The target is a DUF488 domain-containing protein from Chloroflexota, or possibly one domain of it.

Target sequence: MVESYLKLPEKKRVDQIRSKRRWNILHHTSEPDFFTIGYSGRNINEFIDSLQMAGVVTLVDIRFSPVSRYKPEFSKSNLGKKLETHGLIYIHRPDWGVPREIRAFSIGKSNRDDIWNWYDTYILPNIIKKNLDSFFNTMDHPIVLMCSELDPTECHRHRIFLGLERLGFTGCDL

Starting minibinder: MSEEDERFLAEKDRILRGIMERVEELKASGDGSPEAFEEIFLLLDDAKDAKADYAQRRRRAAQ

A model of the two together, with the target as the first chain:
Amino acid sequence: MVESYLKLPEKKRVDQIRSKRRWNILHHTSEPDFFTIGYSGRNINEFIDSLQMAGVVTLVDIRFSPVSRYKPEFSKSNLGKKLETHGLIYIHRPDWGVPREIRAFSIGKSNRDDIWNWYDTYILPNIIKKNLDSFFNTMDHPIVLMCSELDPTECHRHRIFLGLERLGFTGCDL
Amino acid sequence: MSEEDERFLAEKDRILRGIMERVEELKASGDGSPEAFEEIFLLLDDAKDAKADYAQRRRRAAQ
Repeated sequence: MVESYLKLPEKKRVDQIRSKRRWNILHHTSEPDFFTIGYSGRNINEFIDSLQMAGVVTLVDIRFSPVSRYKPEFSKSNLGKKLETHGLIYIHRPDWGVPREIRAFSIGKSNRDDIWNWYDTYILPNIIKKNLDSFFNTMDHPIVLMCSELDPTECHRHRIFLGLERLGFTGCDL
Repeated sequence: MSEEDERFLAEKDRILRGIMERVEELKASGDGSPEAFEEIFLLLDDAKDAKADYAQRRRRAAQ
């Protein structure tokens, strides 16, 4: 499965992404092709301000479980309503998250490398292969990919970030 | 020691006790299913959020 994904016609995916990136270069824009963000350490107003200052239109929630008991304003229903009142679009992609059974493998371990290797093998190819057009052709841009951790390297969002950068896109974690 | 520091330490202690209690319940039941770990995942998420929020409040206060 992973190897067949990696052998898909990369040129089609890359050509579409590069067309937008090439436009940015030719027009001397500094705007990133996409954003990522975590909500930990932010209140909802700071979070919304960051999105608006970056010009984000669509937030893609990539948490498997879109629930926060400690910060309930970032749970799906509350966050979605709040974004809507500010003219922002909320989309939830639980299929881009880390399933509970995979998360359970990391309990008691000192690092998350096994989760990242799993993610790169089984989730990331689906995003880059099946949903690349969604980043640039079917969603209202710019988009931000959201999970909880403030440090992107502690969240699966950095795997998507690095995957897109390898394809030539420029990201910015807010 | 500030009130904010005491609040964080109390929250951390509450979360850690919750994790330990749930771990003991799972050991007693023998339930190893991913669903049985749900409360532990929620408590781990709580701990991450509390730590990050505390760290950010400390950074703002130092500016």

The site spans a helix bearing target R100, R103 and A104, the adjoining I107, and loops carrying S40, G41 and S68 through K71. It is rich in positive charge, and the binder meets it mainly with its second helix. All structures and binding effects here come from computer prediction, not laboratory tests. Each variant is built on and compared with the incumbent, the best design so far.

## Positions 49 and 50

How is predicted binding affected by D49Y/A50R?

Very negatively. In the starting design, binder D49 hydrogen-bonds to target S40 and S68, and both D49 and A50 lie against target Y70. The variant cannot be placed reliably on the target. Both replacements are much larger, so crowding is a plausible cause.

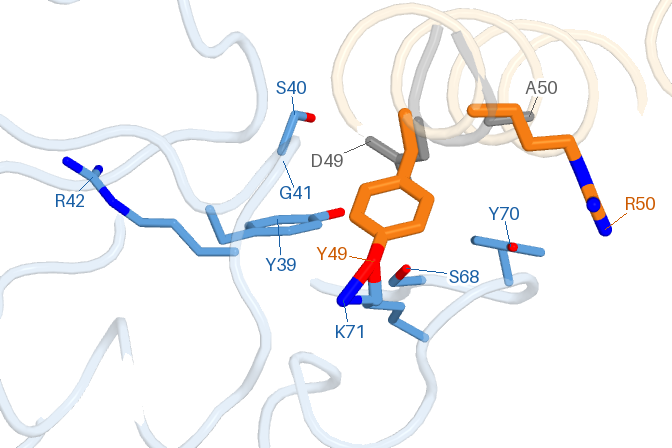
D49Y/A50R near target S40, S68, Y70 and K71, with old side chains gray, new ones orange and target residues blue. The close-ups each come from a single predicted structure, whose polar contacts are dashed; some don't hold up in repeat predictions, and the text doesn't count them.

## Positions 53 and 60

Can you tell me whether D53G/R60W improves or worsens predicted binding?

It worsens it greatly. Binder D53 hydrogen-bonds to the target's G41 backbone and pairs with its K71, while binder R60 forms a salt bridge with target E46. No dependable complex emerges. Neither replacement carries a charge, and glycine may also loosen the helix.

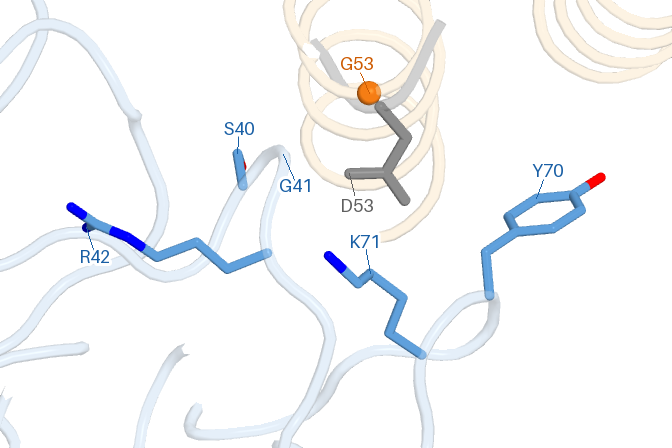
D53G near target G41, Y70 and K71.

## Positions 34 and 39

Could you advise me whether P34K/E39Q weakens or strengthens the modelled grip?

It weakens it sharply. Binder P34 rests against target R100 and E101, and E39 pairs with target R69. The variant's placement is uncertain. Adding a positive charge and removing a negative one probably suits these arginines poorly.

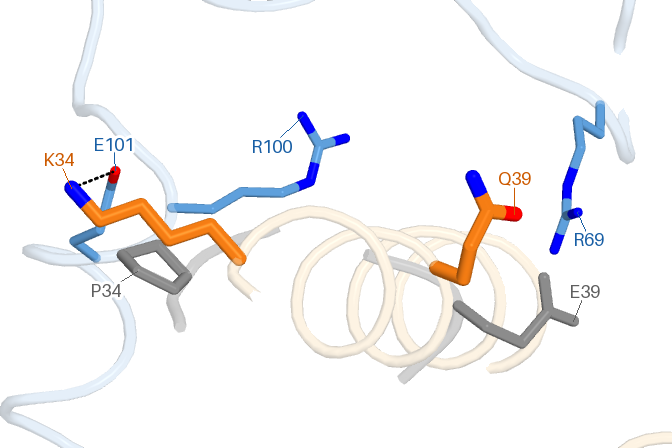
P34K/E39Q near target R69, R100 and E101.

## Positions 11 and 48

What does E11H/K48L do to predicted binding?

It does considerable harm. Binder E11 touches target Y70, and K48 pairs with target E149 while sitting near the like charges of R103 and R112. Leucine would remove both attraction and repulsion, but without a trustworthy model of the complex, the cause stays open.

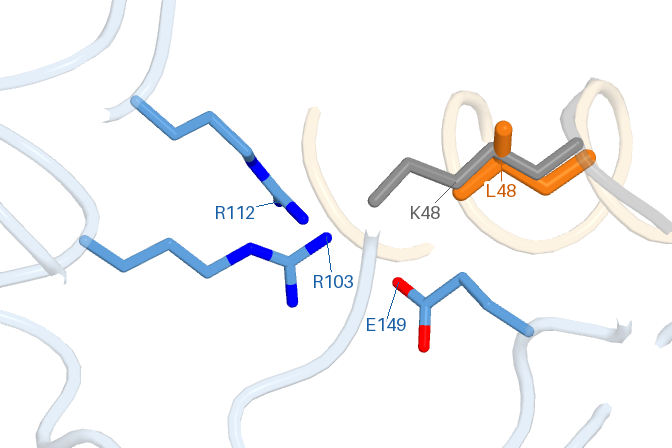
K48L, laid onto the earlier design's pose, near target R103, R112 and E149.

## Positions 38 and 60

Does E38Y/R60S improve or worsen computed binding?

It worsens it by a wide margin. Binder E38 forms a salt bridge with target R100, as binder R60 does with target E46. The variant finds no clear seat, perhaps because tyrosine and serine can preserve neither pairing.

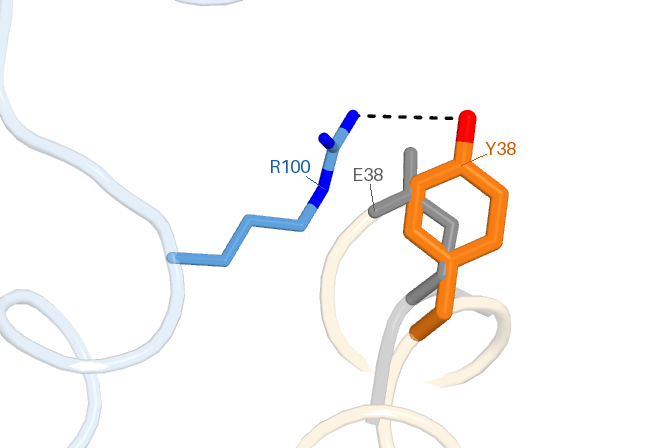
E38Y beside target R100.

## Positions 41 and 53

Is F41W/D53I expected to weaken or strengthen the grip?

To weaken it severely. Binder F41 nestles among target R100, R103, A104 and I107, where tryptophan may be too large. Isoleucine cannot reproduce D53's polar bonds to target G41 and K71. Either could explain why the variant has no convincing binding position.

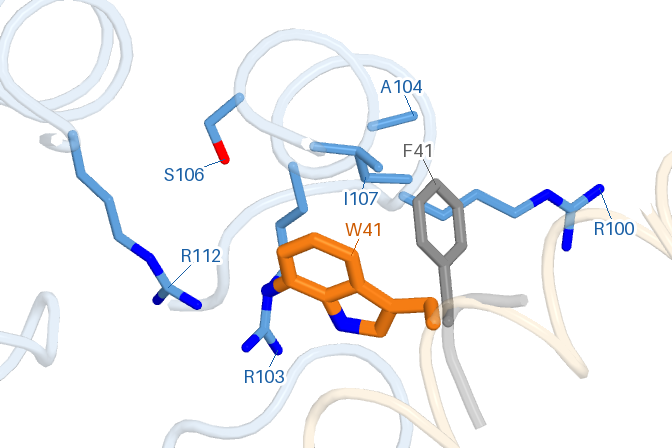
F41W among target R100, R103, A104 and I107.

## Positions 43 and 45

How does predicted binding respond to L43R/D45G?

Negatively. Binder L43 only grazes target R69, whereas D45 forms a salt bridge with target R103. The modelled complex becomes unreliable. Arginine may repel R69, and glycine gives up both the acid and some helix stability.

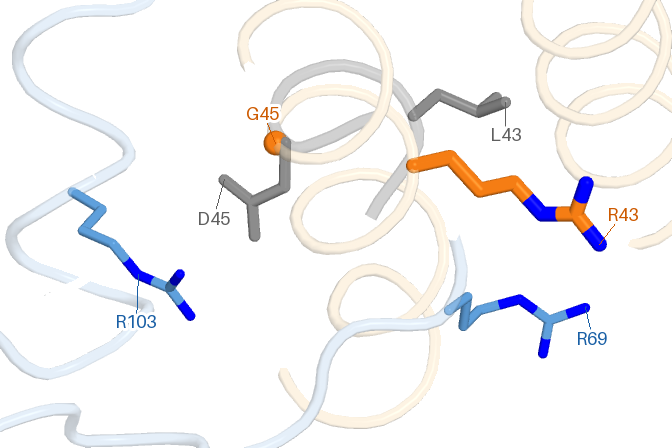
L43R/D45G near target R69 and R103.

## Positions 49 and 53

Can you tell me whether D49E/D53I helps or hurts predicted binding?

It hurts badly, and the variant cannot be positioned with confidence. Glutamate keeps the charge of binder D49 but may overshoot its partners, target S40 and S68. D53I again removes the acid facing target K71, so glutamate cannot be judged alone.

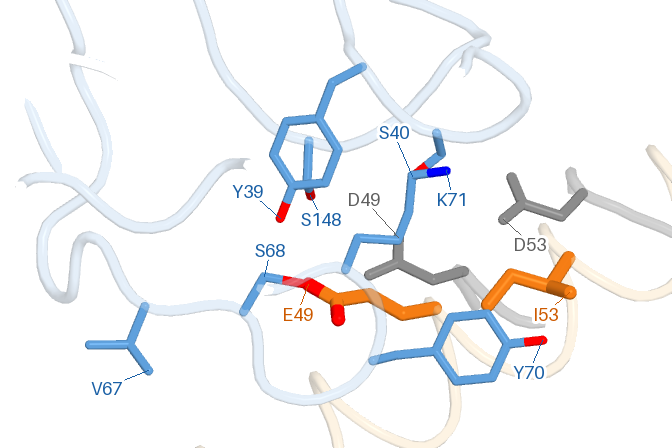
D49E/D53I, laid onto the earlier design's pose, near target S40, S68, Y70 and K71.

## Positions 43 and 56

Would L43F/Q56F loosen or tighten the modelled grip?

Loosen it. Binder L43 skims target R69, and Q56 lies against target G41. Aromatic rings may fit these polar surroundings poorly, but the variant's placement is too uncertain to tell, and the modest original contacts explain little.

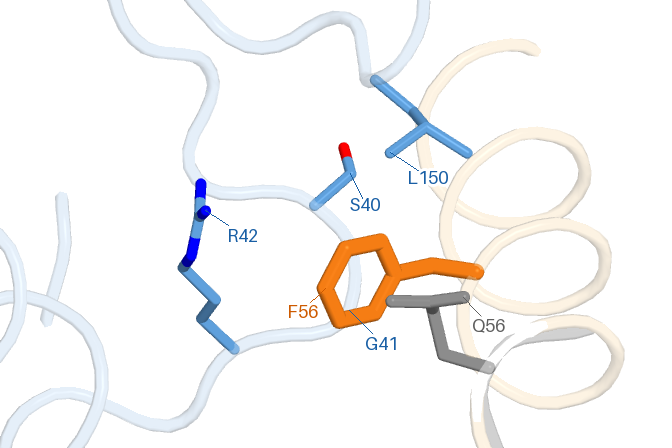
Q56F near target S40, G41, R42 and L150.

## Positions 16 and 49

How is predicted binding affected by L16I/D49T?

Positively, and this variant becomes the incumbent. Binder T49 gives up aspartate's hydrogen bond to target S68 but keeps the one to S40, and fits against S40, Y70 and K71. Threonine's hydroxyl and methyl seem suited to this partly polar spot. Position 16 has no lasting target contact before or after, though it could influence how the binder's helices sit together.

Elsewhere, binder M20 and V23 now reach target I107, and V23 also meets A104. Contacts lost include binder E11's with target Y70 and binder D46's salt bridge with target R69. Neither mutation can take sole credit.

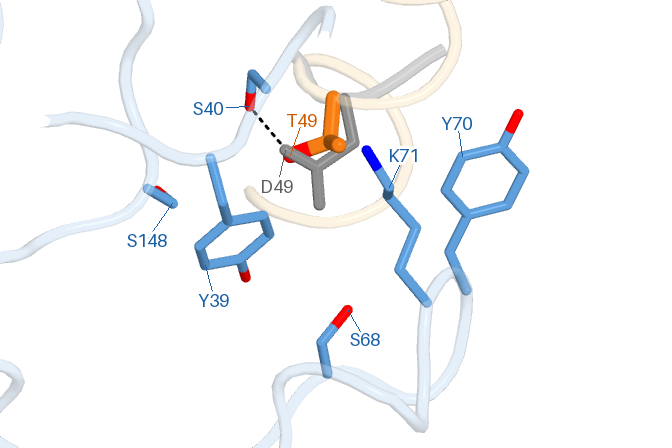
D49T near target S40, S68, Y70 and K71.

## Positions 27 and 49

Does K27E/T49S improve or worsen predicted binding?

It worsens it. Binder K27 hydrogen-bonds to the backbone of target A104, while glutamate, which cannot donate that bond, makes no stable contact. Binder S49 still bonds to target S40 and touches Y70, but loses threonine's snug fit against S40 and K71. Both the lysine's amine and the threonine's methyl may therefore matter.

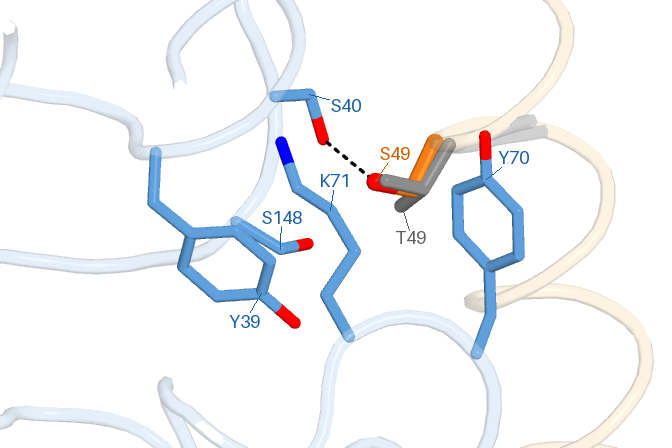
T49S near target S40, Y70 and K71.

## Positions 20 and 38

Could you advise me whether M20E/E38D weakens or strengthens the modelled grip?

It strengthens it greatly, and both mutations join the incumbent. Binder E20 lies against target I107 as methionine did, presumably through its carbon stem. The shorter D38 loses a hydrogen bond to target S65 but keeps the salt bridge with R100.

Binder P34 gains contact with target R100, D46 with target S68, and D53 a hydrogen bond to target Y70, although binder D45 stops pairing with R100. Closer seating or added negative charge near a basic surface could explain the gain, which belongs to the pair.

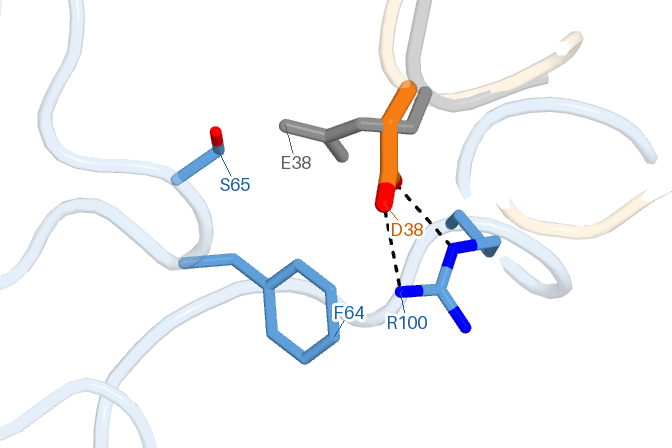
E38D near target F64, S65 and R100.

## Positions 24 and 50

What happens to computed binding with E24R/A50V?

It suffers heavily. Binder E24 touches target I107, but arginine there has no steady partner. V50 meets target Y70 as alanine did. Binder E20 and V23 also lose I107, and K27 loses its bond to the target's A104 backbone, suggesting that the first helix shifts away.

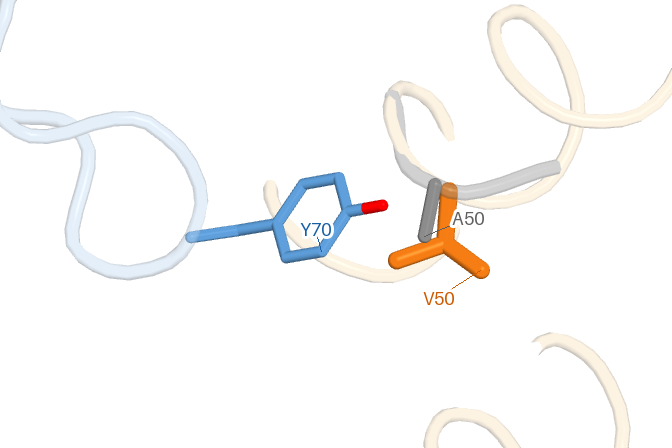
A50V beside target Y70.

## Positions 21 and 50

Is E21R/A50V predicted to improve or worsen binding?

To worsen it markedly. Binder position 21 has no consistent target contact as either residue, and V50 still touches target Y70. Binder K12 gains a hydrogen bond to Y70, but E20, V23 and E24 all leave target I107. The shared valine may be tilting the binder, though both A50V variants also swap an acid for arginine.

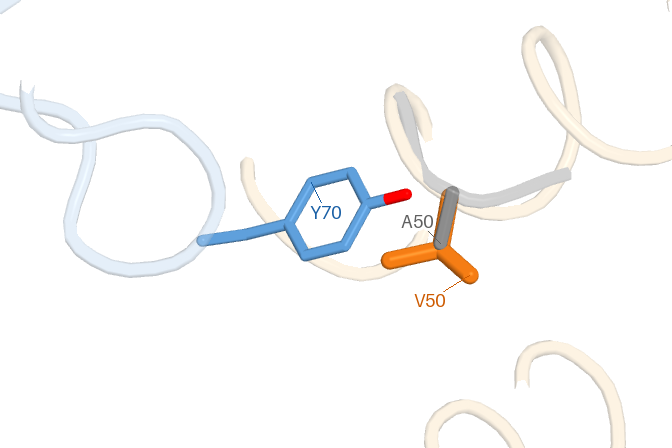
A50V next to target Y70.

## Positions 37 and 41

Does F37K/F41T weaken or strengthen the expected grip?

It weakens it drastically. Both binder phenylalanines cover target R100 and A104, and F41 also reaches R103 and I107. K37 holds no contact, T41 merely brushes R103 and I107, and the first helix loses I107 too. The rings appear to supply a broad nonpolar surface that these replacements lack.

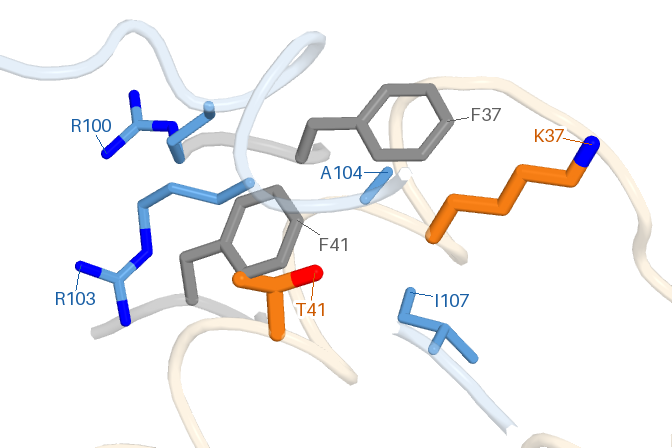
F37K/F41T near target R100, R103, A104 and I107.

## Positions 50 and 53

How is modelled binding affected by A50L/D53E?

Very negatively. Binder L50 still touches target Y70. E53 retains aspartate's links to target G41 and K71 but loses its hydrogen bond to Y70. Binder E20, V23 and E24 again come off target I107, which suggests that extra bulk beside Y70 disturbs the far end of the interface.

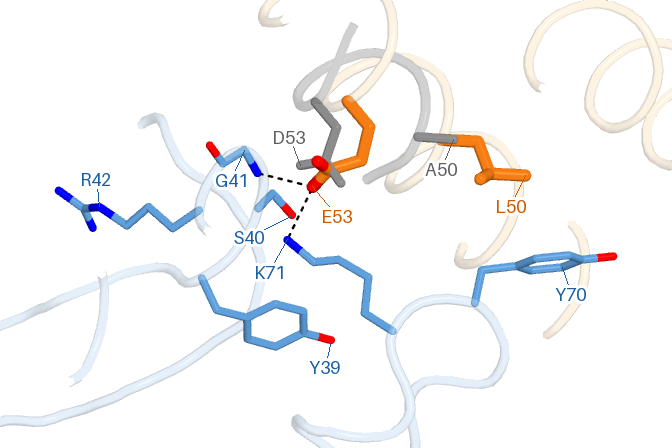
A50L/D53E near target G41, Y70 and K71.

## Positions 23 and 53

Can you tell me whether V23Y/D53L improves or worsens predicted binding?

It makes it much worse, leaving no credible complex. Binder V23 fits against target A104 and I107, where tyrosine may lack room. Leucine resembles D53 in shape but cannot form its polar bonds to target G41, Y70 and K71.

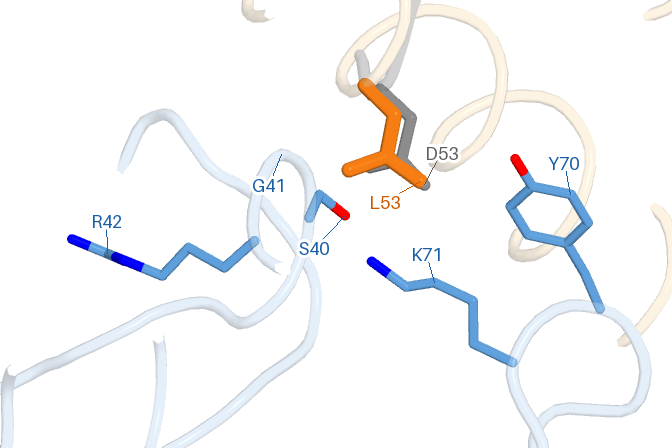
D53L, laid onto the earlier design's pose, near target G41, Y70 and K71.

## Positions 46 and 50

Would D46Y/A50L weaken or strengthen the computed grip?

Weaken it greatly. Binder D46 hydrogen-bonds to target S68 and the backbone of R69 and Y70, a job suited to a compact carboxylate. Tyrosine probably cannot fit the same way, and leucine enlarges the A50 side chain beside target Y70. The variant has no well-defined place on the target.

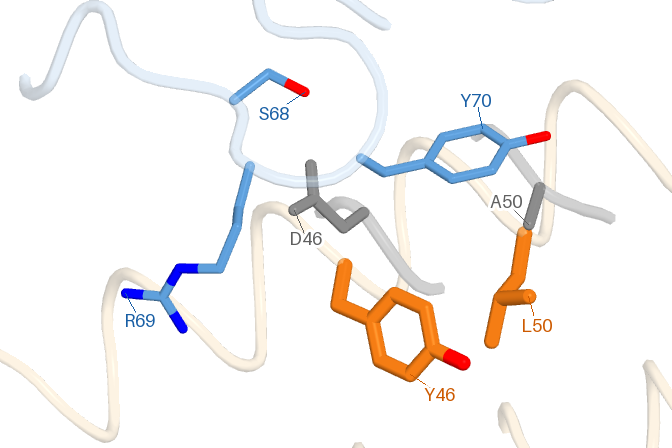
D46Y/A50L, laid onto the earlier design's pose, near target S68, R69 and Y70.

## Positions 27 and 43

How is predicted binding affected by K27R/L43M?

It isn't, really, so the incumbent stays. Binder R27 keeps lysine's hydrogen bond to the target's A104 backbone and adds bonds to the backbone of F105 and I107. M43 drops leucine's faint contact with target R69, while binder D38 and D46 sit less closely against target R100 and S68, respectively. Gains and losses may cancel.

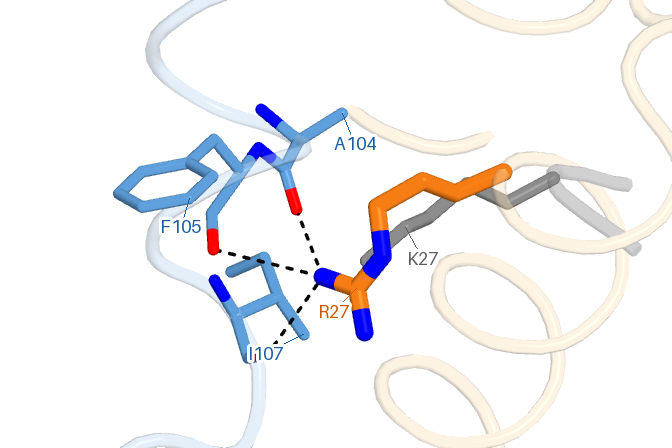
K27R near target A104, F105 and I107.

## The resulting design

The best design overall carries L16I/M20E/E38D/D49T. It is predicted to bind far better than the start, with a confidently modelled interface.

Final sequence: MSEEDERFLAEKDRIIRGIEERVEELKASGDGSPEAFDEIFLLLDDAKTAKADYAQRRRRAAQ

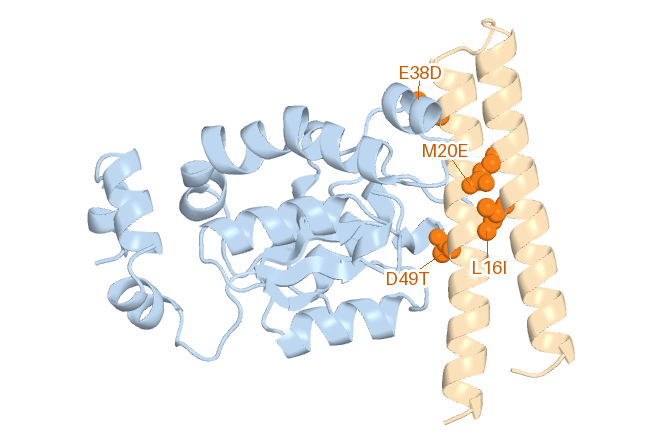
The final complex, with the target pale blue, the binder pale orange and side chains that differ from the start as orange spheres.

## What this target asks of a binder

Because mutations came in pairs, preferences at single positions are inferences. Around target R100, A104 and I107, the predictions favor phenylalanines at binder positions 37 and 41, a compact valine at 23, and glutamates at 20 and 24 lying against I107. Position 27 suits a long hydrogen-bond donor, lysine or arginine, facing the target backbone.

They favor acids at binder positions 38, 39 and 45, opposite target R100, R69 and R103, and arginine at 60, opposite target E46. Against the target loops, they favor short side chains: aspartate at binder 46 and 53, threonine at 49 and alanine at 50.

The changes to avoid are enlarging position 50, replacing D53, stripping out the aromatic rings and adding positive charge near the target's arginines. Keeping a local contact is not enough, since variants that still touch target Y70 from position 50 can lose the first helix's hold on I107 and fare far worse in the predictions.